# Reading an acidic edge and a greasy pocket: an antibody Fv on a bacterial dehydratase

The surface covered here has two characters. One part is lined with acidic side chains; beside it lies a patch where aromatic and greasy side chains gather, with a lysine and more acids at its rim. It belongs to the target, a bacterial 4a-hydroxytetrahydrobiopterin dehydratase, and the binder is an antibody Fv, with VH on the first part and VL mostly on the second. Every structure and every outcome that follows was computed, and none was measured.

Target sequence: MEPWQETKNGLVKVFKLRNFLKAIDFVNDVAKIAEAQKHHPDILLHSYNQVKITSITHEEGEITCKDYDLAKEIDLLLQK

Starting binder, VH and VL: VH: EVKLLESGPGLVQPSQTLSLTCTVSGFSVSRKYMSWVRQPPGKGLEWIAAIWKDGDLYYNSALKSRLSINRDTSKSQVFLKMNSLQTEDTAIYFCTRAADSTSISYWGPGTMVTVSS VL: DIQMTQSPPSLSASLGDKVTITCQASQDIGSRLAWYQQKPGKAPRQLIRYASFPSLGTPSRFSGSGSGRDFSFSISNVASEDIASYYCLQGYNLFTFGAGTKLEIK

Here is the predicted structure of the unmutated complex.
């Protein structure tokens, strides 16, 4: 699994899930984290079982600690 | 493109006041976390002062009584003053920027200040 | 004030080695630690943010880990261009740098 990558568009990671339904479950779990933190990433489910998460702090126009906090919580979803 | 450029007097005498200016481009100084960091020759990095985007001022506790930081958003500048200079204040002084209060992302090239009688 | 204890103060390595530098904080700082490389006569360059996230342009041989009070920075496959001083920075309460580690290639 590739680590989070800093890009000009934000902090990015692609997650590959076992199947489409697991990808949907992951998207919903990410949404719960985003609501709890009041900080929302772009979420793209594509290619059947891949979820691309992109996080940037729009009001600052760059990656901030909010994005790193979100990324760490998202990574924990797959360690259960 | 984000740029930071320090300017200062170069050589100053003990007991005088140091005045440094950081001129920036590519962003507003009132939208970011601005700091000064110094490095004596051959030694490590020392954070010394900050002005954060909300206007709050912060100083290294060991130097606080001698320091003042401010900014002028319309001129895109951040200023540092340090009173009662001593030879131990000889260092390269860096202007820095962060997006938040947790780390430093951008550094100017630094300006050398020599305090010598 | 938060103190940062960085070890070792200097390190000698052969090309291709893996080296590890540590920083210990005097209190829990979560993941609010960054790592910097400084080559002689240059401004520092951020390599790692938030304990473990590579900054844009950081070569993959550089990595960071840890949380709380204990943090590690590693260079795998040390190259001649890695000759530099390395510093940790806590950003939990204001800023404190570690004392630095000078890396030399033997």
């Amino acid at each position: 699994m590739e680590p989070w990558q800093e890009t000009k568009n934000g902090l990015v990671k692609v997650f590959k899930l076992r199947n489409f339904l697991k990808a949907i479950d992951f998207v919903n779990d990410v949404a719960k984290i985003a609501e709890a933190q009041k900080h929302h990433p772009d979420i793209l489910l594509h290619s059947y079982n891949q979820v691309k998460i992109t996080s940037i702090t729009h009001e600052e126009g760059e990656i901030t600690c909010k994005d790193y906090d979100l990324a760490k919580e998202i990574d924990l979803l797959l360690q259960k | 493109e984000v740029k930071l450029l320090e300017s200062g007097p170069g050589l100053v005498q003990p007991s005088q006041t140091l005045s440094l200016t950081c001129t920036v481009s590519g962003f507003s100084v009132s939208r970011k976390y601005m700091s000064w960091v110094r490095q004596p020759p051959g030694k490590g990095l020392e954070w010394i002062a900050a002005i954060w985007k909300d206007g709050d001022l912060y100083y290294n506790s060991a130097l606080k009584s001698r320091l003042s930081i401010n900014r002028d958003t319309s001129k895109s500048q951040v200023f540092l003053k340090m009173n009662s200079l001593q030879t131990e204040d000889t260092a390269i002084y860096f202007c820095t920027r962060a997006a938040d209060s947790t780390s430093i992302s951008y550094w100017g090239p630094g300006t050398m200040v020599t305090v010598s009688s | 004030d938060i103190q940062m204890t960085q070890s070792p103060p200097s390190l000698s390595a052969s090309l291709g080695d893996k080296v590890t530098i540590t920083c210990q904080a005097s209190q829990d700082i979560g993941s609010r630690l960054a790592w910097y490389q400084q080559k002689p006569g240059k401004a520092p360059r951020q390599l790692i943010r938030y304990a473990s996230f590579p900054s844009l342009g950081t070569p993959s041989r550089f990595s960071g880990s840890g949380s709380g009070r204990d943090f590690s920075f590693s260079i795998s496959n040390v190259a001649s261009e890695d000759i530099a001083s390395y510093y940790c920075l806590q950003g939990y309460n204001l800023f404190t740098f570690g004392a630095g580690t000078k890396l030399e290639i033997k």

Residues are counted straight along each chain, not by an antibody scheme.

In the starting model, VH faced target residues E59, E60, E62, T64 and C65. VH K32, K53 and R97 supplied positive charge to the acids, while VH D100 reached C65. VL covered W4, E6, L11, Y68, D69, A71 and K72, with VL F53 in the greasy middle. Each trial was compared with the incumbent, the best design so far.

## Trial 1: VH R31N + VH A99L

The first trial changed R31 in CDR-H1 to asparagine and A99 in CDR-H3 to leucine. It scored far below the incumbent, so the starting design stayed. R31 had hydrogen-bonded to the backbone of target E59, and A99 had packed against target E62. With both changes in place, the model gave no binding pose to trust, so neither new contact can be read. One likely factor is that asparagine lacks arginine's positive charge, which suits this acidic edge.

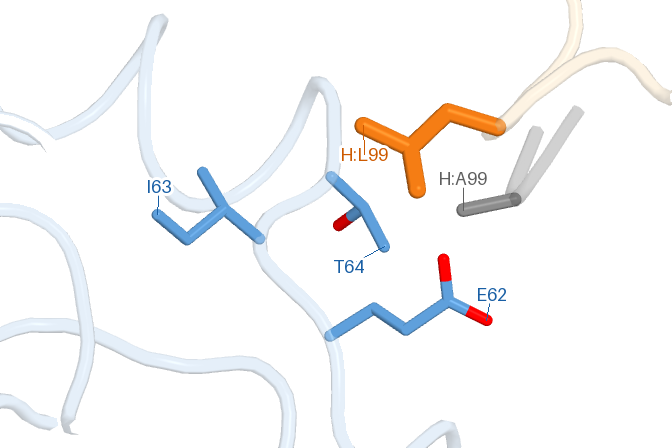
VH A99L near target residues E62, I63 and T64, with the old side chain in gray, the new one in orange and the target in blue. Each close-up shows one of several predicted models, with close polar atoms joined by dashes; a bond that most other predictions lack is treated as absent in the text.

## Trial 2: VH A99P + VL R49V

Here A99 became proline, and R49, a VL framework residue beside CDR-L2, became valine. The pair scored above the incumbent and was carried forward. P99 still packed on target E62. V49 kept the packing on target Y68 but gave up arginine's hydrogen bonds to Y68 and to the backbone of I63. Elsewhere, VH D100 lost its packing on T64 and VL L56 its backbone hydrogen bond to E6, while VL R32 gained a salt bridge with target D69. That pairing of opposite charges may have helped offset the losses, though the trial cannot divide credit between the two changes.

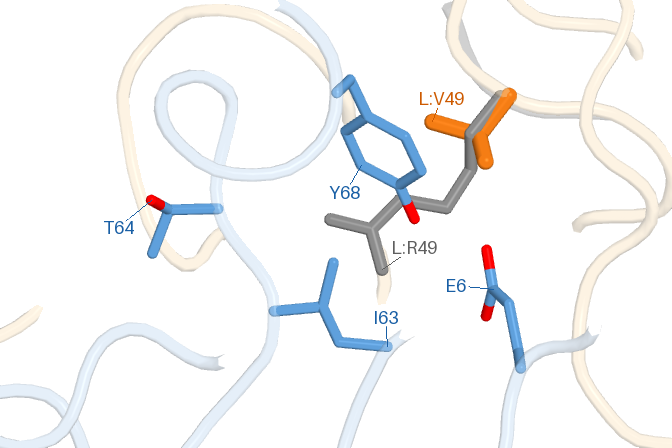
VL R49V near target residues E6, I63, T64 and Y68.

## Trial 3: VL S55M + VL L56G

Both changes fell in CDR-L2, at the edge near target E6. The result was a predicted loss, and the incumbent stood. S55 had hardly met E6, whereas M55 packed on it. L56 had packed on E6 too, and G56 held no lasting contact with the target. Glycine has no side chain to pack with, which probably contributed; the methionine's own effect stayed hidden.

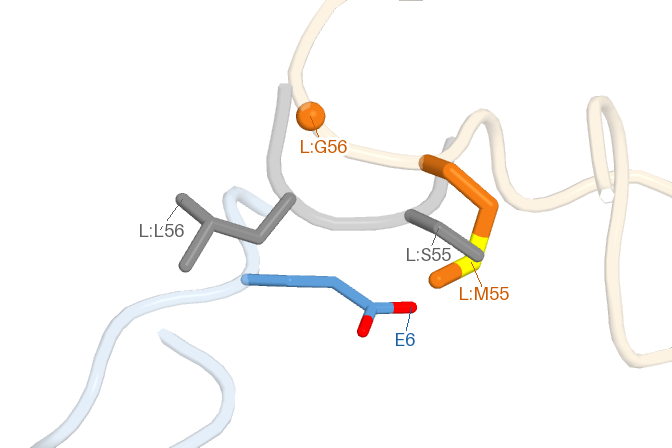
VL S55M and VL L56G near target residue E6.

## Trial 4: VL Y50G + VL P54A

Two more CDR-L2 residues changed, Y50 to glycine and P54 to alanine. This scored above the incumbent and became the new one. On paper, that is surprising. Y50 had packed on target Y68 and K72 and hydrogen-bonded to D69; G50 offered only a backbone hydrogen bond to K72. P54 had grazed W4 and E6, and A54 grazed E6 alone. The contacts do not explain the predicted gain, and nothing here separates the two changes.

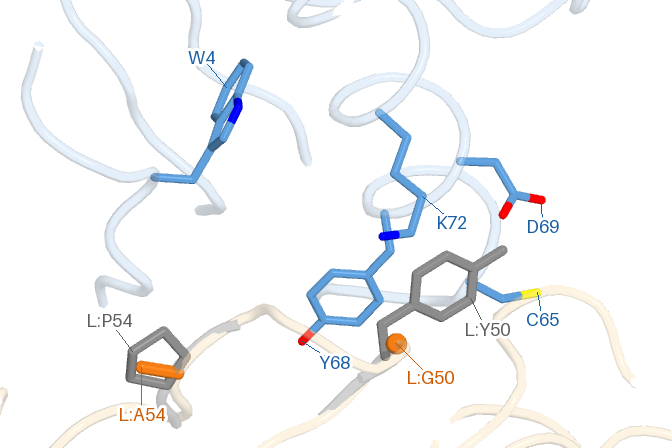
VL Y50G and VL P54A near target residues W4, C65, Y68, D69 and K72.

## Trial 5: VH D100H + VL S31W

D100 in CDR-H3 became histidine, and S31 in CDR-L1 became tryptophan. Together they scored far below the incumbent, which was kept. D100 had packed on target C65 and hydrogen-bonded to its backbone. H100 packed on T64 and C65 without that hydrogen bond. W31 spread from K72 onto Y68 and D69 as well, yet VL G50 lost its backbone hydrogen bond to K72. Losing the polar link from D100 is a plausible cause, and the trial also shows that more packing need not mean a better predicted score.

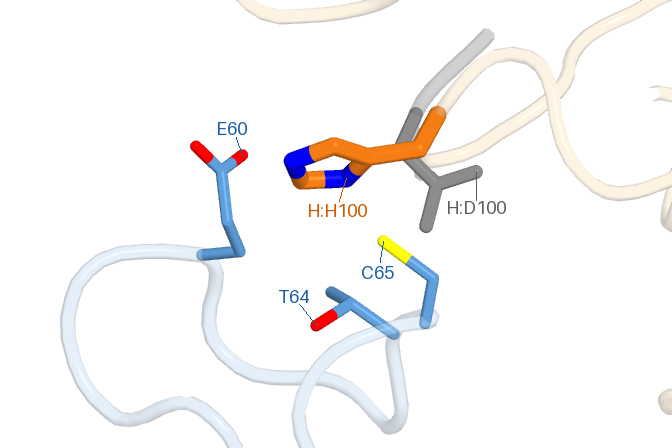
VH D100H near target residues E60, T64 and C65.

## Trial 6: VH P99A + VL S52T

P99 went back to the alanine of the starting design, and S52 in CDR-L2 became threonine. The score was level with the incumbent's, and the incumbent was retained. P99 had packed on target E62 and T64; A99 kept only E62, though VH D100 picked up packing on T64. S52 had hydrogen-bonded to K72, which T52 merely brushed. Both swaps exchange small side chains of similar character, which may be why so little changed.

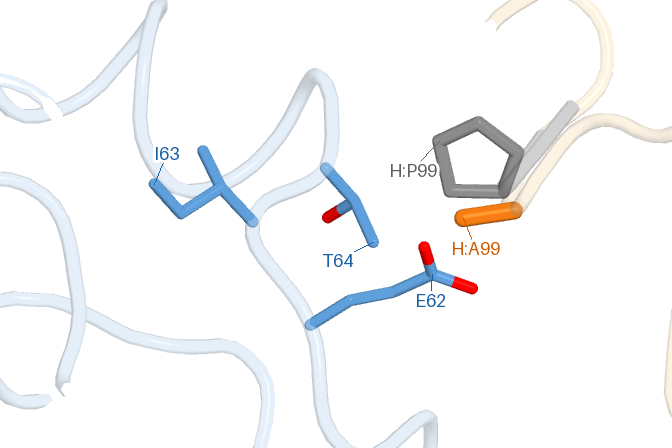
VH P99A near target residues E62, I63 and T64.

## Trial 7: VL S52T + VL F53Y

The same threonine returned, now beside a tyrosine in place of F53. This was a predicted loss, and the incumbent held. T52 made no lasting contact, so the hydrogen bond to target K72 was gone. F53 had packed on W4, L11, Y68, A71 and K72. Y53 kept W4, Y68 and A71, dropped its packing on L11 and K72, and hydrogen-bonded to the backbone of K72. Tyrosine's polar hydroxyl perhaps fits this greasy pocket less well. Threonine had cost little in the previous trial, which points toward F53Y without proving it.

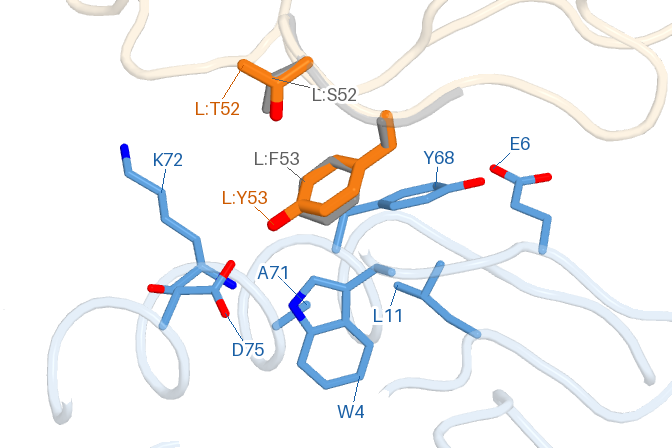
VL S52T and VL F53Y near target residues W4, E6, L11, Y68, A71, K72 and D75.

## Trial 8: VH R31Y + VH P99D

On the VH side, R31 became tyrosine and P99 became aspartate. The score dropped far below the incumbent's, and the change was not kept. R31 had hydrogen-bonded to the backbone of target E59, and P99 had packed on E62 and T64. The modelled complex lost any dependable pose, so the new residues' contacts are unknown. An aspartate close to target E62 sets negative against negative, a likely part of the trouble.

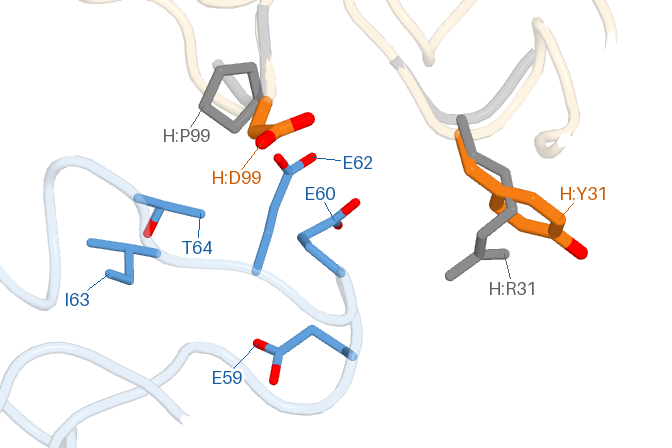
VH R31Y and VH P99D, laid onto the earlier design's pose, near target residues E59, E60, E62, I63 and T64.

## Trial 9: VH R31E + VL S31A

Position 31 changed in both chains: arginine to glutamate in VH, serine to alanine in VL. The outcome was a predicted loss, leaving the incumbent in place. VL A31 still packed on target K72, as S31 had. VH E31 lost the hydrogen bond to the backbone of E59 and only skimmed E60, while VH D100 gained packing on T64. Glutamate brings a negative charge to an already acidic edge, which probably counted against it.

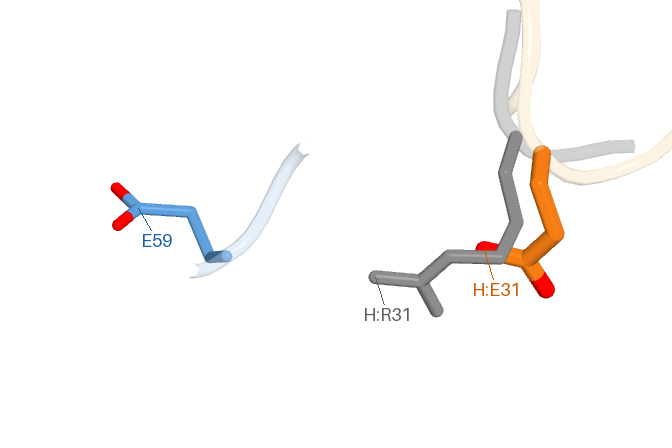
VH R31E near target residue E59.

## Trial 10: VH Y106D + VL F53N

Y106, late in CDR-H3, became aspartate, and F53 became asparagine. The pair scored below the incumbent and was set aside. Y106 had only grazed target E62, and D106 made no lasting contact. N53 packed on W4 and L11 but lost Y68, A71 and K72. VL S31, G50 and S52 all lost their contacts with K72. There were gains: VH R31 formed a salt bridge with E60, and the backbone of VL A54 hydrogen-bonded to W4 and Q5. They did not make up the difference, perhaps because asparagine is too small and polar to replace phenylalanine in the pocket.

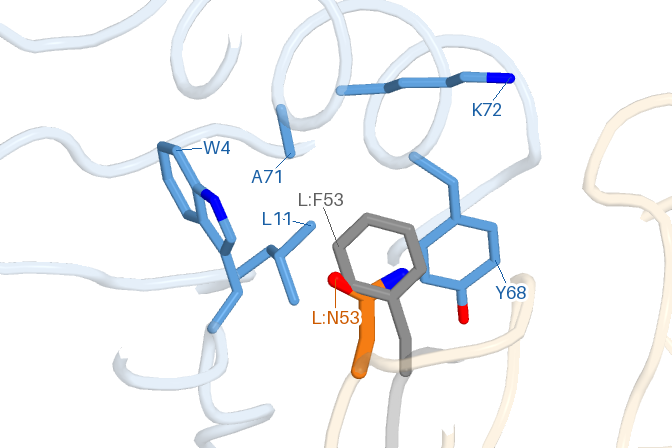
VL F53N near target residues W4, L11, Y68, A71 and K72.

## Trial 11: VH P99V + VL A54L

P99 became valine and A54 became leucine. The score was far below the incumbent's, so neither was carried forward. V99 kept its packing on target T64 but lost E62. L54 grazed E6 just as A54 had. Away from both changes, VL S31, G50 and S52 again lost their contacts with K72. The contacts show what disappeared, but not which change was responsible or why.

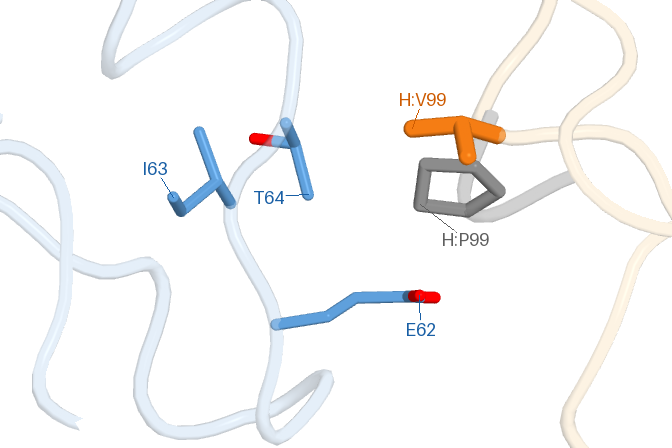
VH P99V near target residues E62, I63 and T64.

## Trial 12: VL V49L + VL G50Y

V49 became leucine, and G50 returned to the tyrosine of the starting design. This was a large predicted loss, and the incumbent remained. L49 packed on target Y68 as V49 had. Y50 packed on C65, Y68 and K72, replacing glycine's backbone hydrogen bond to K72. Meanwhile VH K32 lost its salt bridge with E60, and VL S52 its hydrogen bond to K72. The lost charge pair may have weighed more than the added packing, but the two changes cannot be told apart.

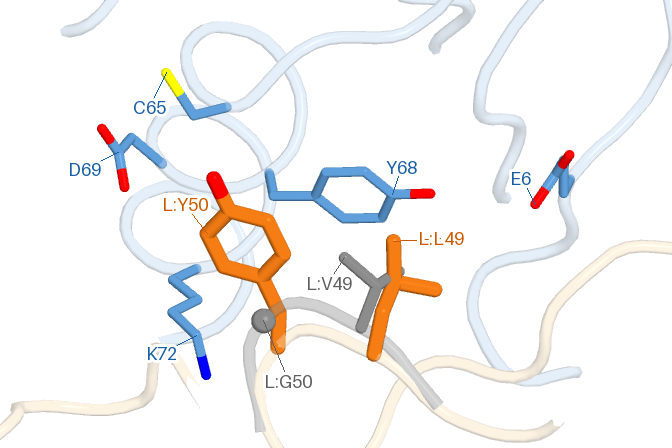
VL V49L and VL G50Y near target residues E6, C65, Y68, D69 and K72.

## Trial 13: VL S52T + VL S55R

Threonine appeared again at position 52, this time with arginine in place of S55. The pair scored far above the incumbent and took its place. T52 gave up serine's hydrogen bond to target K72. S55 had barely met E6, but R55 formed a salt bridge with it, and VH D100 gained packing on T64. Opposite charges meeting at E6 are the likeliest source of the predicted gain, especially as S52T had made little difference in Trial 6, though R55 was never tried alone.

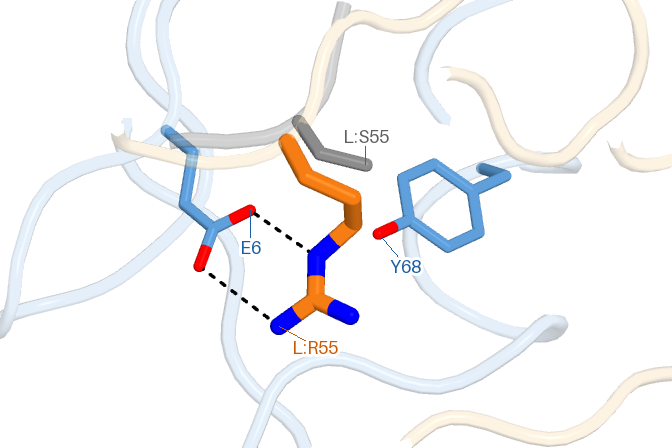
VL S55R near target residues E6 and Y68.

## Trial 14: VL S31F + VL R32S

Two neighbors in CDR-L1 changed, S31 to phenylalanine and R32 to serine. They scored below the incumbent, which stayed. F31 packed on target K72, as S31 had. R32 had held a salt bridge with D69, and S32 made no lasting contact. Serine carries no charge to answer D69, a reasonable explanation for the loss.

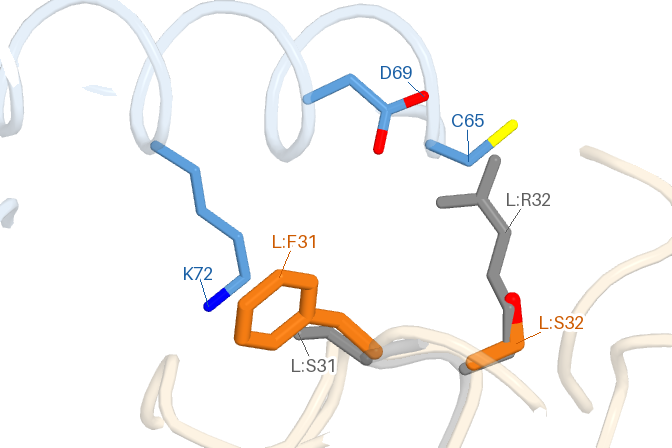
VL S31F and VL R32S near target residues C65, D69 and K72.

## Trial 15: VH P99D + VH D100S

Adjacent CDR-H3 residues changed, P99 to aspartate and D100 to serine. The result fell far below the incumbent, which was kept. P99 had packed on target E62; D100 had packed on T64 and C65 and hydrogen-bonded to the backbone of C65. No trustworthy pose emerged from the model. As in Trial 8, a negative charge beside E62 is a probable contributor, but the loss of D100 may matter as much.

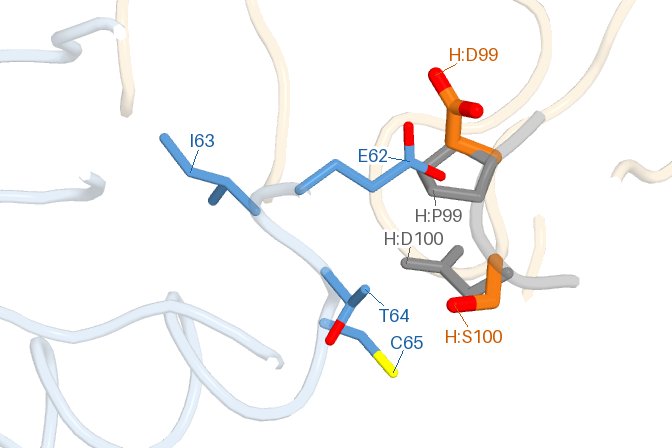
VH P99D and VH D100S near target residues E62, I63, T64 and C65.

## The final design

That was the last trial, and the overall best was the design from Trial 13. It carried VH A99P with VL R49V, Y50G, S52T, P54A and S55R, and its predicted score was far above the starting design's.

Final binder, VH and VL: VH: EVKLLESGPGLVQPSQTLSLTCTVSGFSVSRKYMSWVRQPPGKGLEWIAAIWKDGDLYYNSALKSRLSINRDTSKSQVFLKMNSLQTEDTAIYFCTRAPDSTSISYWGPGTMVTVSS VL: DIQMTQSPPSLSASLGDKVTITCQASQDIGSRLAWYQQKPGKAPRQLIVGATFARLGTPSRFSGSGSGRDFSFSISNVASEDIASYYCLQGYNLFTFGAGTKLEIK

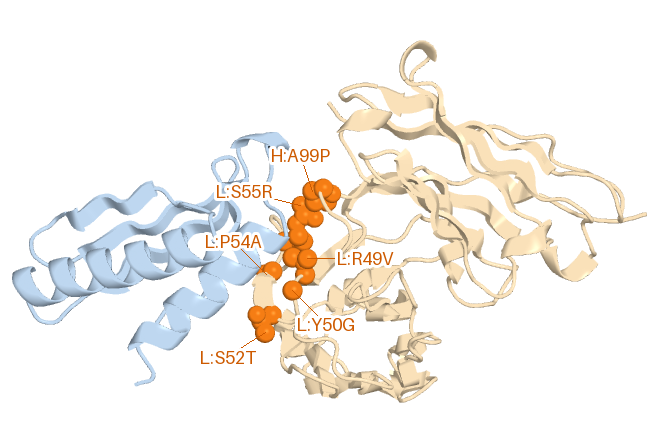
The whole final complex, with the target in pale blue, the binder in pale orange and the side chains that differ from the start as orange spheres.

## What this target wants from a binder

The predictions favored positive charge where the target is acidic. In the final model, VH K32, K53 and R97 paired with E60 and E62, VL R32 with D69, and VL R55 with E6. Losing R32 came with a lower score, and gaining R55 with a much higher one, each alongside another change. At VH 31, asparagine, tyrosine and glutamate all accompanied losses, so arginine looks the safer choice, even though its contact with E59 is absent from the final model.

The pocket formed by W4, L11, Y68, A71 and K72 favored a large, purely greasy aromatic: VL F53 outlasted both tyrosine and asparagine. VH D100 seems worth keeping for its link to C65, since histidine and serine both came with large predicted losses.

At VH 99, small proline and alanine scored alike in Trial 6, while leucine, valine and aspartate all appeared in trials that fell far behind. Aspartate is the clearest one to avoid, facing E62. At VL 50, glycine fared better than tyrosine in both directions, for reasons the contacts leave open. VL 49 accepted valine in place of arginine, and leucine there remains untested on its own.

The broad lesson is to match charge at the rim, fill the pocket with phenylalanine, and not to assume that a bigger side chain with more contacts will be predicted to bind better.